The binding site on the outer membrane lipoprotein carrier protein LolA from Caloramator poses a mixed chemical problem. It combines a strand edge, whose backbone can accept and donate hydrogen bonds, with nonpolar side chains set among charged ones. A partner has to cover the greasy surface while accommodating the polar groups around it, and the partner here is a 63-residue minibinder. All structures and binding effects below are predictions, not measurements, and may be mistaken.

Target sequence: MILLCACNKKDNNDFIKAKNKLNNMKSYSSLANITVYGNKGISEYKVKQYCVLTDKIRIETIEPSFLKGKITVYSDGKWKVFHPLINKTFYIDNLRNIDQIVYLGVIQRDLFVDKGAKYRLVKKDDKELIEITKDIPKESEYGKEAALYIEMDNYSPIVMEIIDSLQRVKVRVKYENFKYNEELDNSIFVLE

Starting binder: KKVEELSPEEADLIVSLVLYGDYSDAKVFKITNSKGKEFFLIVYGDDIYILSDGEFSIESLLQ

Modelled complex:
């Protein structure tokens, strides 16, 4: 009895720490390696992300080379994108208001701290990780569930996956140099 | 009012501003409205995206 309670309490403490760190995350920056598994092949991207949650986003594209220097910004409720080859800034609107932001590989904190999110311990690549899974609000047959993987040393995100209704990974995001609550100058979220 | 469907190469570049992955089935149109404003329309299944060079209401762009 007591030993079972202690084991459950240990797991609950790690889950609580991970959830609290996510709840306390006001901003982050990270490199993100994004793999999209499409019907016609695999697409790979490297970007730098800067986020003030849940208010401002900047994404700088590093790879592939034909997208190098593309900057995507969310600020004041609006999406803008700049590409140096086009040399123009565009506003992006979605007429159906279908939100596909999760496919940009940006961590949507509120999804993973929601009451419906499921926490469990898993082992991946010789590391014990916290897996947080949550159904994506009913948007798209491309993505049904999101999974966030958190390492146990600092409770930092390392991988996010978008999984379809057939349990196939559609998008995988690997985070590098994740910086929690970095002070971000508001000027970086101004495009043009 | 003018509507031009983009070539595959031009469409791929415009789609890549918004979406990750292979969207070769998307259609991209360059539209000039009755007021002479130019914008792009990306259509993929039920998803519609508008790219414009200014802060305009969707209604004013689609006039």
């Amino acid at each position: 009895m007591i030993l079972l309670c202690a084991c459950n309490k240990k797991d609950n403490n790690d889950f609580i720490k991970a959830k609290n760190k996510l709840n306390n995350m006001k901003s982050y920056s990270s490199l993100a390696n994004i793999t999209v598994y499409g019907n016609k092949g695999i697409s790979e991207y490297k970007v730098k992300q800067y986020c003030v949650l849940t208010d401002k986003i900047r994404i700088e594209t590093i790879e592939p080379s034909f997208l190098k220097g593309k900057i995507t910004v969310y600020s004041d409720g609006k999406w803008k994108v700049f590409h140096p080859l086009i040399n123009k800034t565009f506003y992006i609107d979605n007429l159906r208001n279908i939100d596909q932001i999760v496919y940009l590989g940006v961590i949507q904190r509120d999804l993973f701290v929601d009451k419906g999110a499921k926490y469990r311990l898993v082992k991946k690549d010789d590391k014990e990780l916290i897996e947080i899974t949550k159904d994506i609000p009913k948007e798209s047959e491309y993505g049904k569930e999101a999974a966030l993987y958190i390492e146990m040393d600092n409770y930092s995100p390392i991988v996010m996956e978008i999984i379809d209704s057939l349990q196939r990974v559609k998008v995988r995001v690997k985070y590098e140099n994740f910086k929690y609550n970095e002070e971000l100058d508001n000027s970086i979220f101004v495009l043009e | 009012k003018k509507v031009e469907e983009l070539s595959p190469e031009e469409a791929d570049l415009i789609v890549s501003l918004v979406l990750y992955g292979d969207y070769s089935d998307a259609k991209v149109f360059k539209i000039t409205n009755s007021k002479g404003k130019e914008f792009f329309l990306i259509v993929y299944g039920d998803d519609i995206y508008i790219l414009s060079d200014g802060e305009f209401s969707i209604e004013s762009l689609l006039q």

Each candidate carries one or more binder substitutions and is compared with the template, the best design up to that point.

## Candidate 1

Problem: What does F40Q, in the binder's third strand, do to binding?

Solution: It is predicted to weaken binding. Binder Phe40 rests against target Phe90, whereas glutamine finds no stable partner, and contacts along the binder's first helix rearrange. A polar amide is probably a poor replacement for a ring against this aromatic surface.

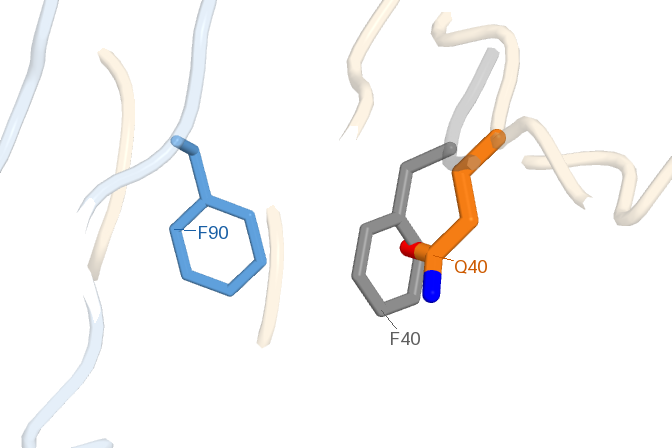
F40Q beside target Phe90, with the old side chain gray, the new one orange and target residues blue. In every panel, a dashed line is a polar contact in that particular model; the discussion ignores those that don't recur across predictions.

## Candidate 2

Problem: How does L13N, in the first helix, compare with the template?

Solution: The substitution is computed to be unfavorable. Leucine packs against target Ile86, but asparagine makes no lasting contact and the binder shifts position. The smaller, polar side chain likely fails to hold the helix on this nonpolar spot.

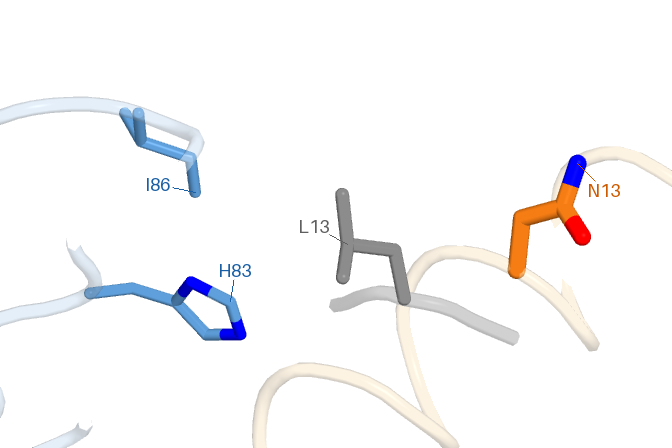
L13N with target His83 and Ile86.

## Candidate 3

Problem: S16Y puts an aromatic ring on the same helix. What follows?

Solution: Binding is predicted to diminish. Serine touches target Leu67 and forms a backbone hydrogen bond to target Lys70. Tyrosine keeps Leu67 and reaches Phe66, but loses that bond, while binder Leu17 leaves target Val81 and Phe90. The ring appears to gain its contact by displacing its neighbors.

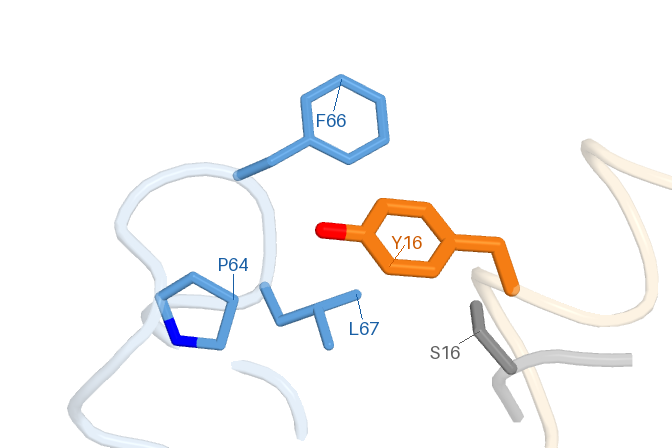
S16Y with target Pro64, Phe66 and Leu67.

## Candidate 4

Problem: L17I/Y20K/I48G alters the first helix, the following loop and the fourth strand. What is the net effect?

Solution: The set is predicted to impair binding. Binder Ile17 preserves the leucine's packing. Lys20 keeps target Tyr45 but loses the tyrosine's contacts with Ile34 and Leu104, and Gly48 retains backbone pairing with target Leu95 without packing against it. Lost nonpolar contact is a plausible cause, though no single substitution can be blamed.

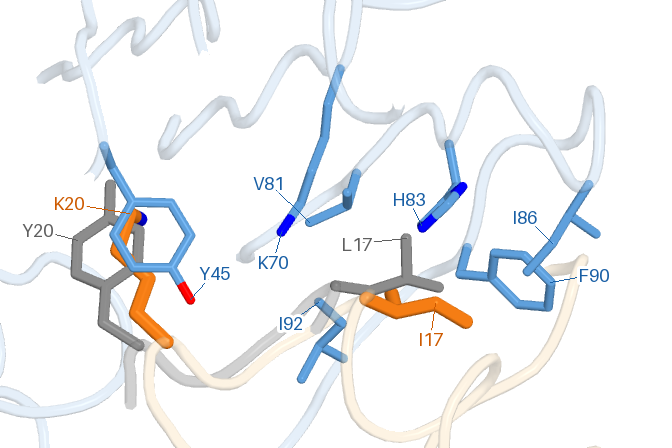
L17I and Y20K with target Tyr45, Val81, His83, Ile86 and Phe90.

## Candidate 5

Problem: How does the binder fare with L13K/I48Q/Y49S, in the first helix and fourth strand?

Solution: Binding is predicted to weaken sharply. Binder Lys13 loses target Ile86, Gln48 gives up both backbone pairing and packing with target Leu95, and Ser49 only grazes target Asn94, where tyrosine had packed. The binder moves, perhaps because two regions loosen at once.

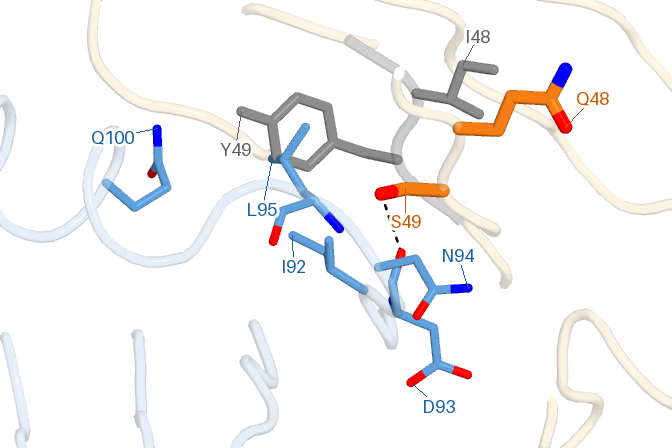
Y49S and I48Q with target Asp93, Asn94 and Leu95.

## Candidate 6

Problem: I50T swaps one branched side chain for another in the fourth strand. Does it matter?

Solution: Yes, it is computed to be unfavorable. Threonine maintains backbone pairing with target Asp93 but loses the isoleucine's packing on target Leu95. This suggests that the strand needs nonpolar side-chain contact as well as hydrogen bonds.

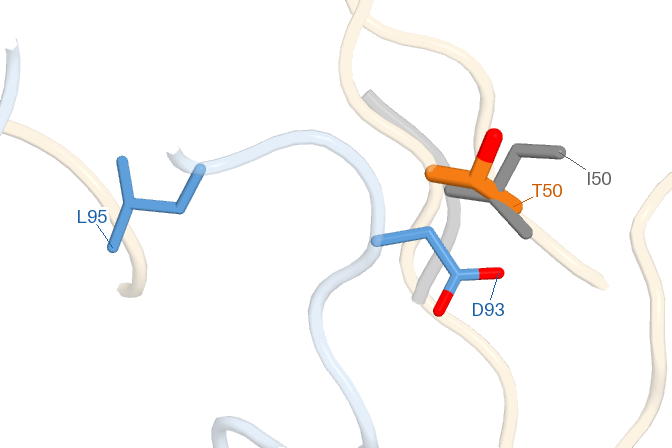
I50T with target Asp93 and Leu95.

## Candidate 7

Problem: What comes of L13W/D46E/L51D, spanning the first helix, a loop and the fourth strand?

Solution: The combination is predicted to impair binding severely. In the template, binder Leu13, Asp46 and Leu51 meet target Ile86, Arg96 and Phe90, respectively. The candidate has no reliable bound arrangement, so its contacts cannot be read. A carboxylate facing Phe90 could be costly, but that is not tested alone.

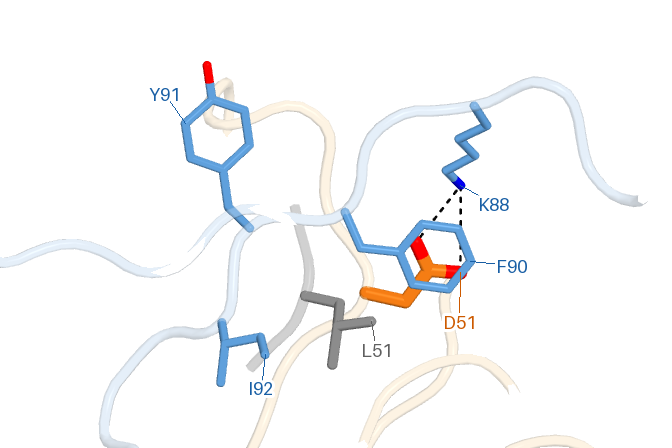
L51D with target Lys88, Phe90, Tyr91 and Ile92.

## Candidate 8

Problem: D53E lengthens an acidic side chain in the loop after the fourth strand. What is the effect?

Solution: It is predicted to strengthen binding. Aspartate only brushes the target, whereas glutamate forms a salt bridge with target Lys88 and packs against Lys88 and Phe90. The extra methylene probably brings the charge within reach. This candidate becomes the template.

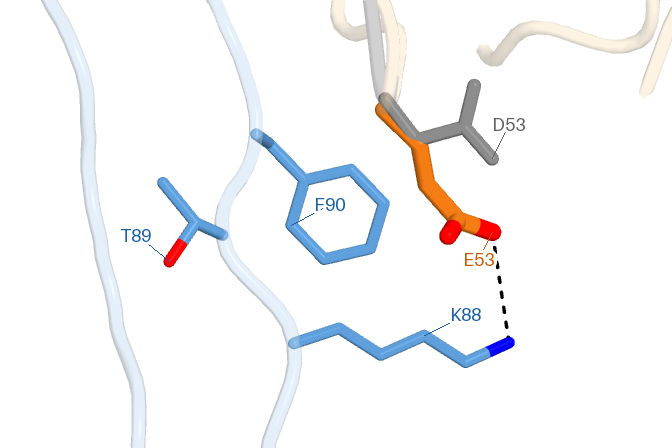
D53E with target Lys88, Thr89 and Phe90.

## Candidate 9

Problem: L13M/L17W/G54W changes two helix positions and a loop glycine. How does binding respond?

Solution: It is predicted to diminish greatly. Binder Met13 loses the leucine's contacts with target His83 and Ile86. Trp17 keeps those two partners but loses target Val81 and Phe90, while Trp54, like glycine, hardly meets target Tyr91. The added bulk may fit poorly, although the individual effects are unresolved.

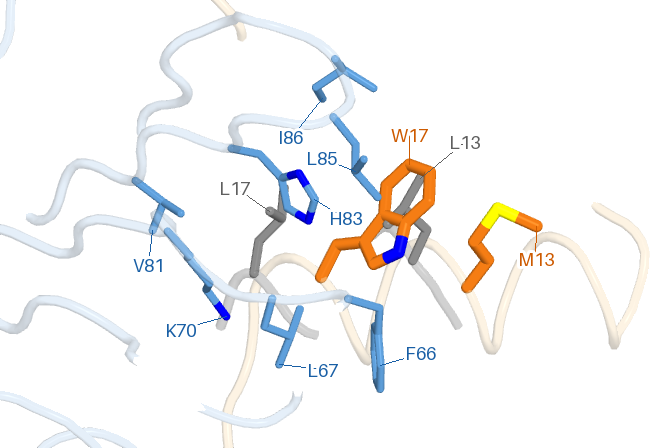
L17W and L13M with target Val81, His83, Leu85 and Ile86.

## Candidate 10

Problem: What results from V15A/Y44K/S57T, in the first helix, third strand and last loop?

Solution: The trio is predicted to boost binding. Binder positions 15 and 57 have no persistent target contact before or after, and Lys44 loses the tyrosine's packing on target Glu141. Lysine might suit that acidic neighborhood, but the contacts do not explain the gain or assign it to one substitution. All three join Glu53 in the template.

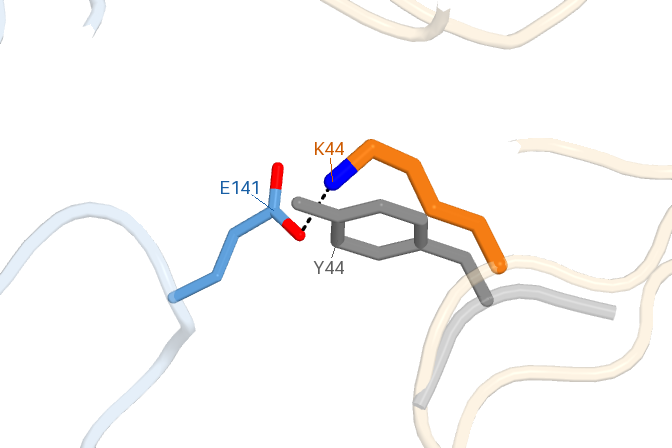
Y44K with target Glu141.

## Candidate 11

Problem: What happens with Y20D, in the loop after the first helix?

Solution: This substitution is computed to be unfavorable. Aspartate still touches target Tyr45 and Leu104, as tyrosine does, though binder Leu13 loses target Leu85. A small carboxylate presumably suits this largely nonpolar patch less well than a ring, even with the same partners.

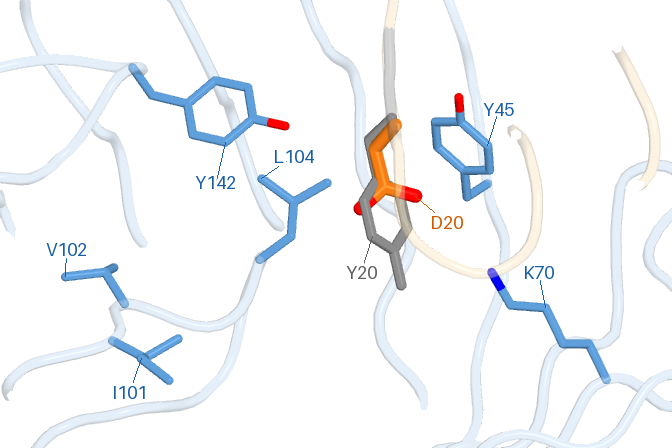
Y20D with target Tyr45, Ile101 and Leu104.

## Candidate 12

Problem: How does Y23E/F40Y/D47S, in that loop and the third and fourth strands, compare?

Solution: Predicted binding is about the same. Binder Glu23 gains a hydrogen bond to target Tyr45, Tyr40 keeps the packing on target Phe90, and Ser47 removes a negative charge near target Glu141. These sensible-looking changes bring no net gain, and the template stays.

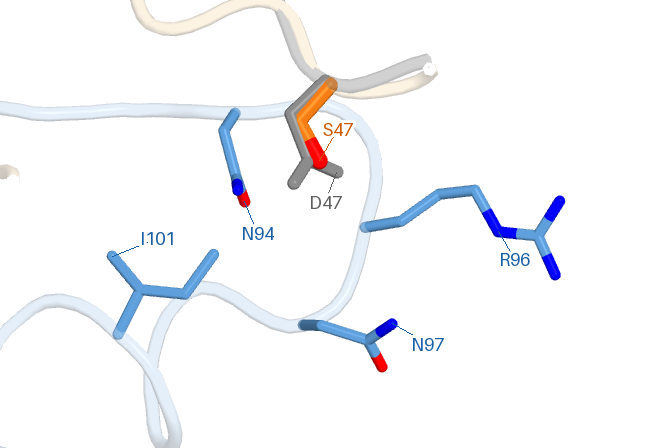
D47S with target Asn94, Arg96, Asn97 and Ile101.

## Candidate 13

Problem: F40W/D47Y/G54L enlarges two strand residues and a loop residue. What is the outcome?

Solution: The set is computed to be strongly unfavorable. Binder Tyr47 gains packing and a hydrogen bond with target Arg96, but Trp40 loses target Phe90, and Leu54 still only skims target Tyr91. Binder Leu13 also leaves target His83, Leu85 and Ile86. These losses likely outweigh the gain, whichever substitution causes them.

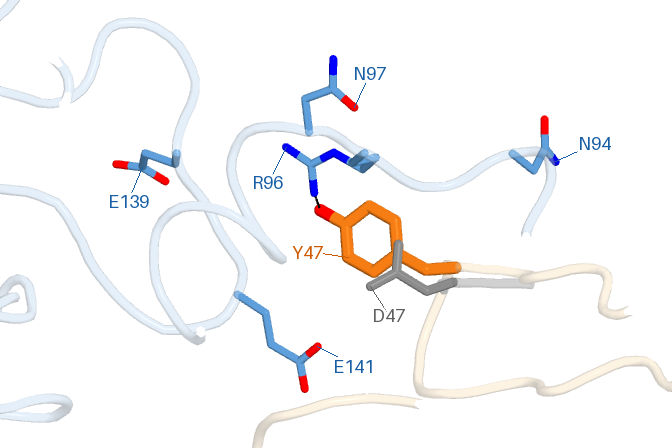
D47Y with target Asn94, Arg96 and Glu141.

## Candidate 14

Problem: What does F40Y do by itself in the third strand?

Solution: It is predicted to leave binding essentially unchanged. Tyrosine lies against target Phe90 just as phenylalanine does. Together with the glutamine result, this suggests that the six-membered ring matters and an added hydroxyl is tolerated.

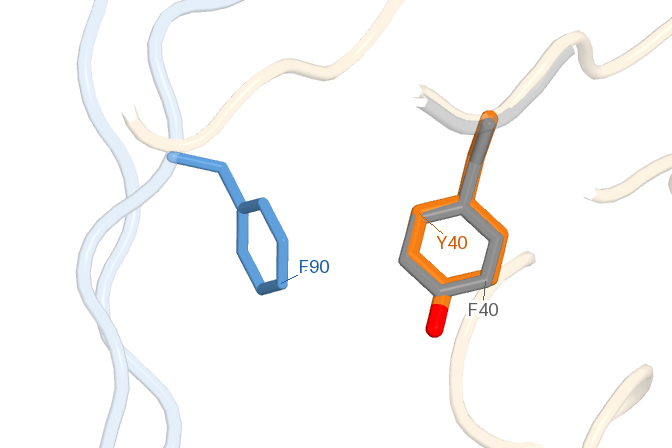
F40Y with target Phe90.

## Candidate 15

Problem: And what does the loop substitution Y23E do alone?

Solution: It is computed to be neutral. Tyrosine has no steady partner, while glutamate hydrogen-bonds to target Tyr45. Neighboring binder Asp22 trades target Lys40 for Gly38 and Asn39, so the new bond may be offset by rearrangement or by the cost of shedding water.

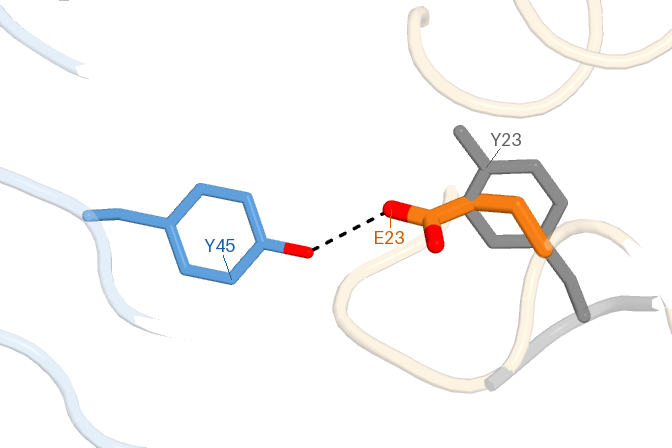
Y23E with target Tyr45.

## Candidate 16

Problem: S24E places an acid one position further along the loop. What changes?

Solution: Predicted binding holds roughly level. Serine has only a glancing contact with target Lys40, and glutamate forms no stable contact at all. Opposite charges in the same area do not guarantee a salt bridge.

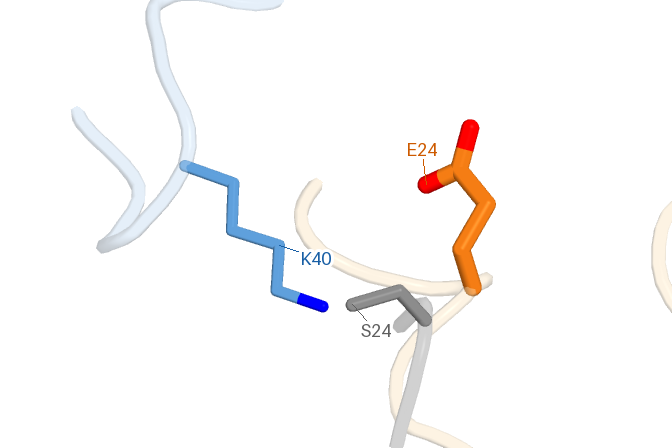
S24E with target Lys40.

## Candidate 17

Problem: How does L17E/D46S/S52D, in the first helix, a loop and the fourth strand, fare?

Solution: It is predicted to weaken binding drastically, and no dependable binding position emerges. In the template, binder Leu17 packs among target Val81, His83, Ile86 and Phe90, while Asp46 and Ser52 make backbone hydrogen bonds to target Arg96 and Tyr91. Burying a charge at position 17 is a likely liability, but the other substitutions may contribute.

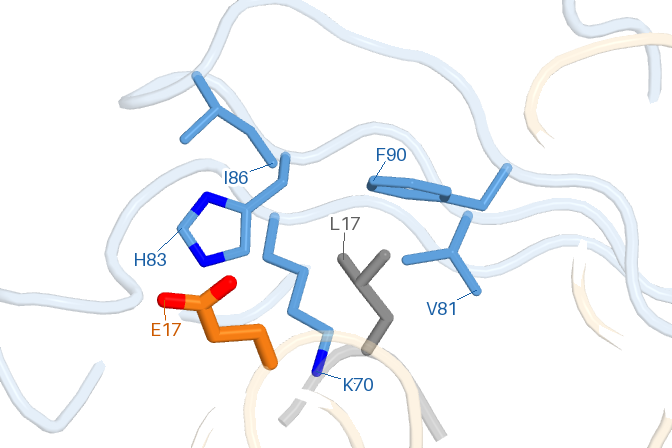
L17E with target Val81, His83, Ile86 and Phe90.

## Candidate 18

Problem: What is the effect of K1M/L13F/Y23E, at the amino terminus, in the first helix and in the following loop?

Solution: Predicted binding is comparable to the template's. Binder position 1 has no steady target contact either way, and Glu23 again bonds to target Tyr45. Phe13 keeps target His83 and Ile86 while exchanging Leu85 for Phe66, apparently an even trade of nonpolar contacts.

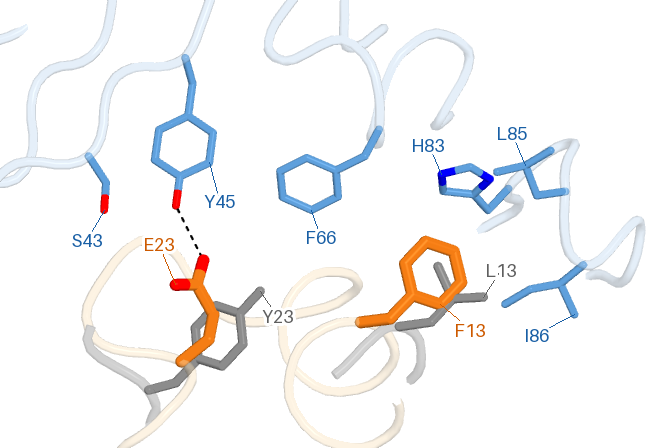
L13F and Y23E with target Tyr45, Phe66, His83, Leu85 and Ile86.

## The resulting design

The best design is candidate 10, which carries V15A/Y44K/D53E/S57T. Its modelled interface is confident, and it is predicted to bind much more strongly than the starting binder.

Final sequence: KKVEELSPEEADLIASLVLYGDYSDAKVFKITNSKGKEFFLIVKGDDIYILSEGEFTIESLLQ

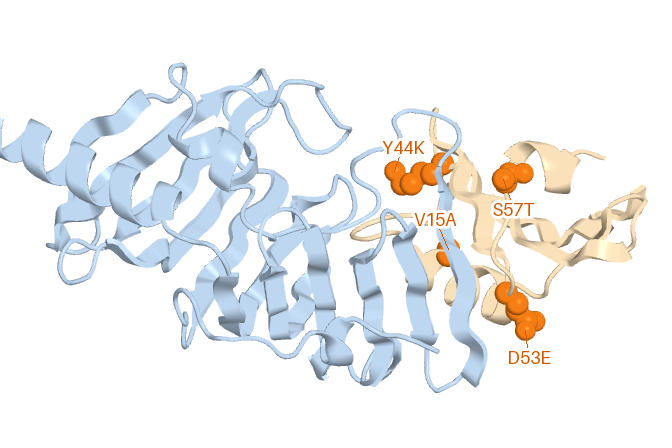
The whole final complex, with the target pale blue, the binder pale orange and side chains that differ from the start as orange spheres.

## What LolA wants from a binder

The predictions favor a paired strand backed by nonpolar packing. Binder Ile48, Ile50 and Ser52 hydrogen-bond through their backbones to target Leu95, Asp93 and Tyr91, and both isoleucines also cover Leu95. Binder Leu51 and a phenylalanine or tyrosine at position 40 lie against target Phe90.

On the first helix, the favored residues are leucine at position 17, among target Val81, His83, Ile86 and Phe90, leucine or perhaps phenylalanine at 13, and serine over tyrosine at 16. In the loops, binder Tyr20 suits target Tyr45 and Leu104, and glutamate at 53 reaches target Lys88. Ala15, Lys44 and Thr57 are favored as a group, for unclear reasons.

The predictions argue against polar or charged replacements at the nonpolar anchors. Tryptophan at binder positions 13, 17 or 40 also merits caution, though it appears only in combinations. Extra acids at positions 23 and 24 offer no computed benefit.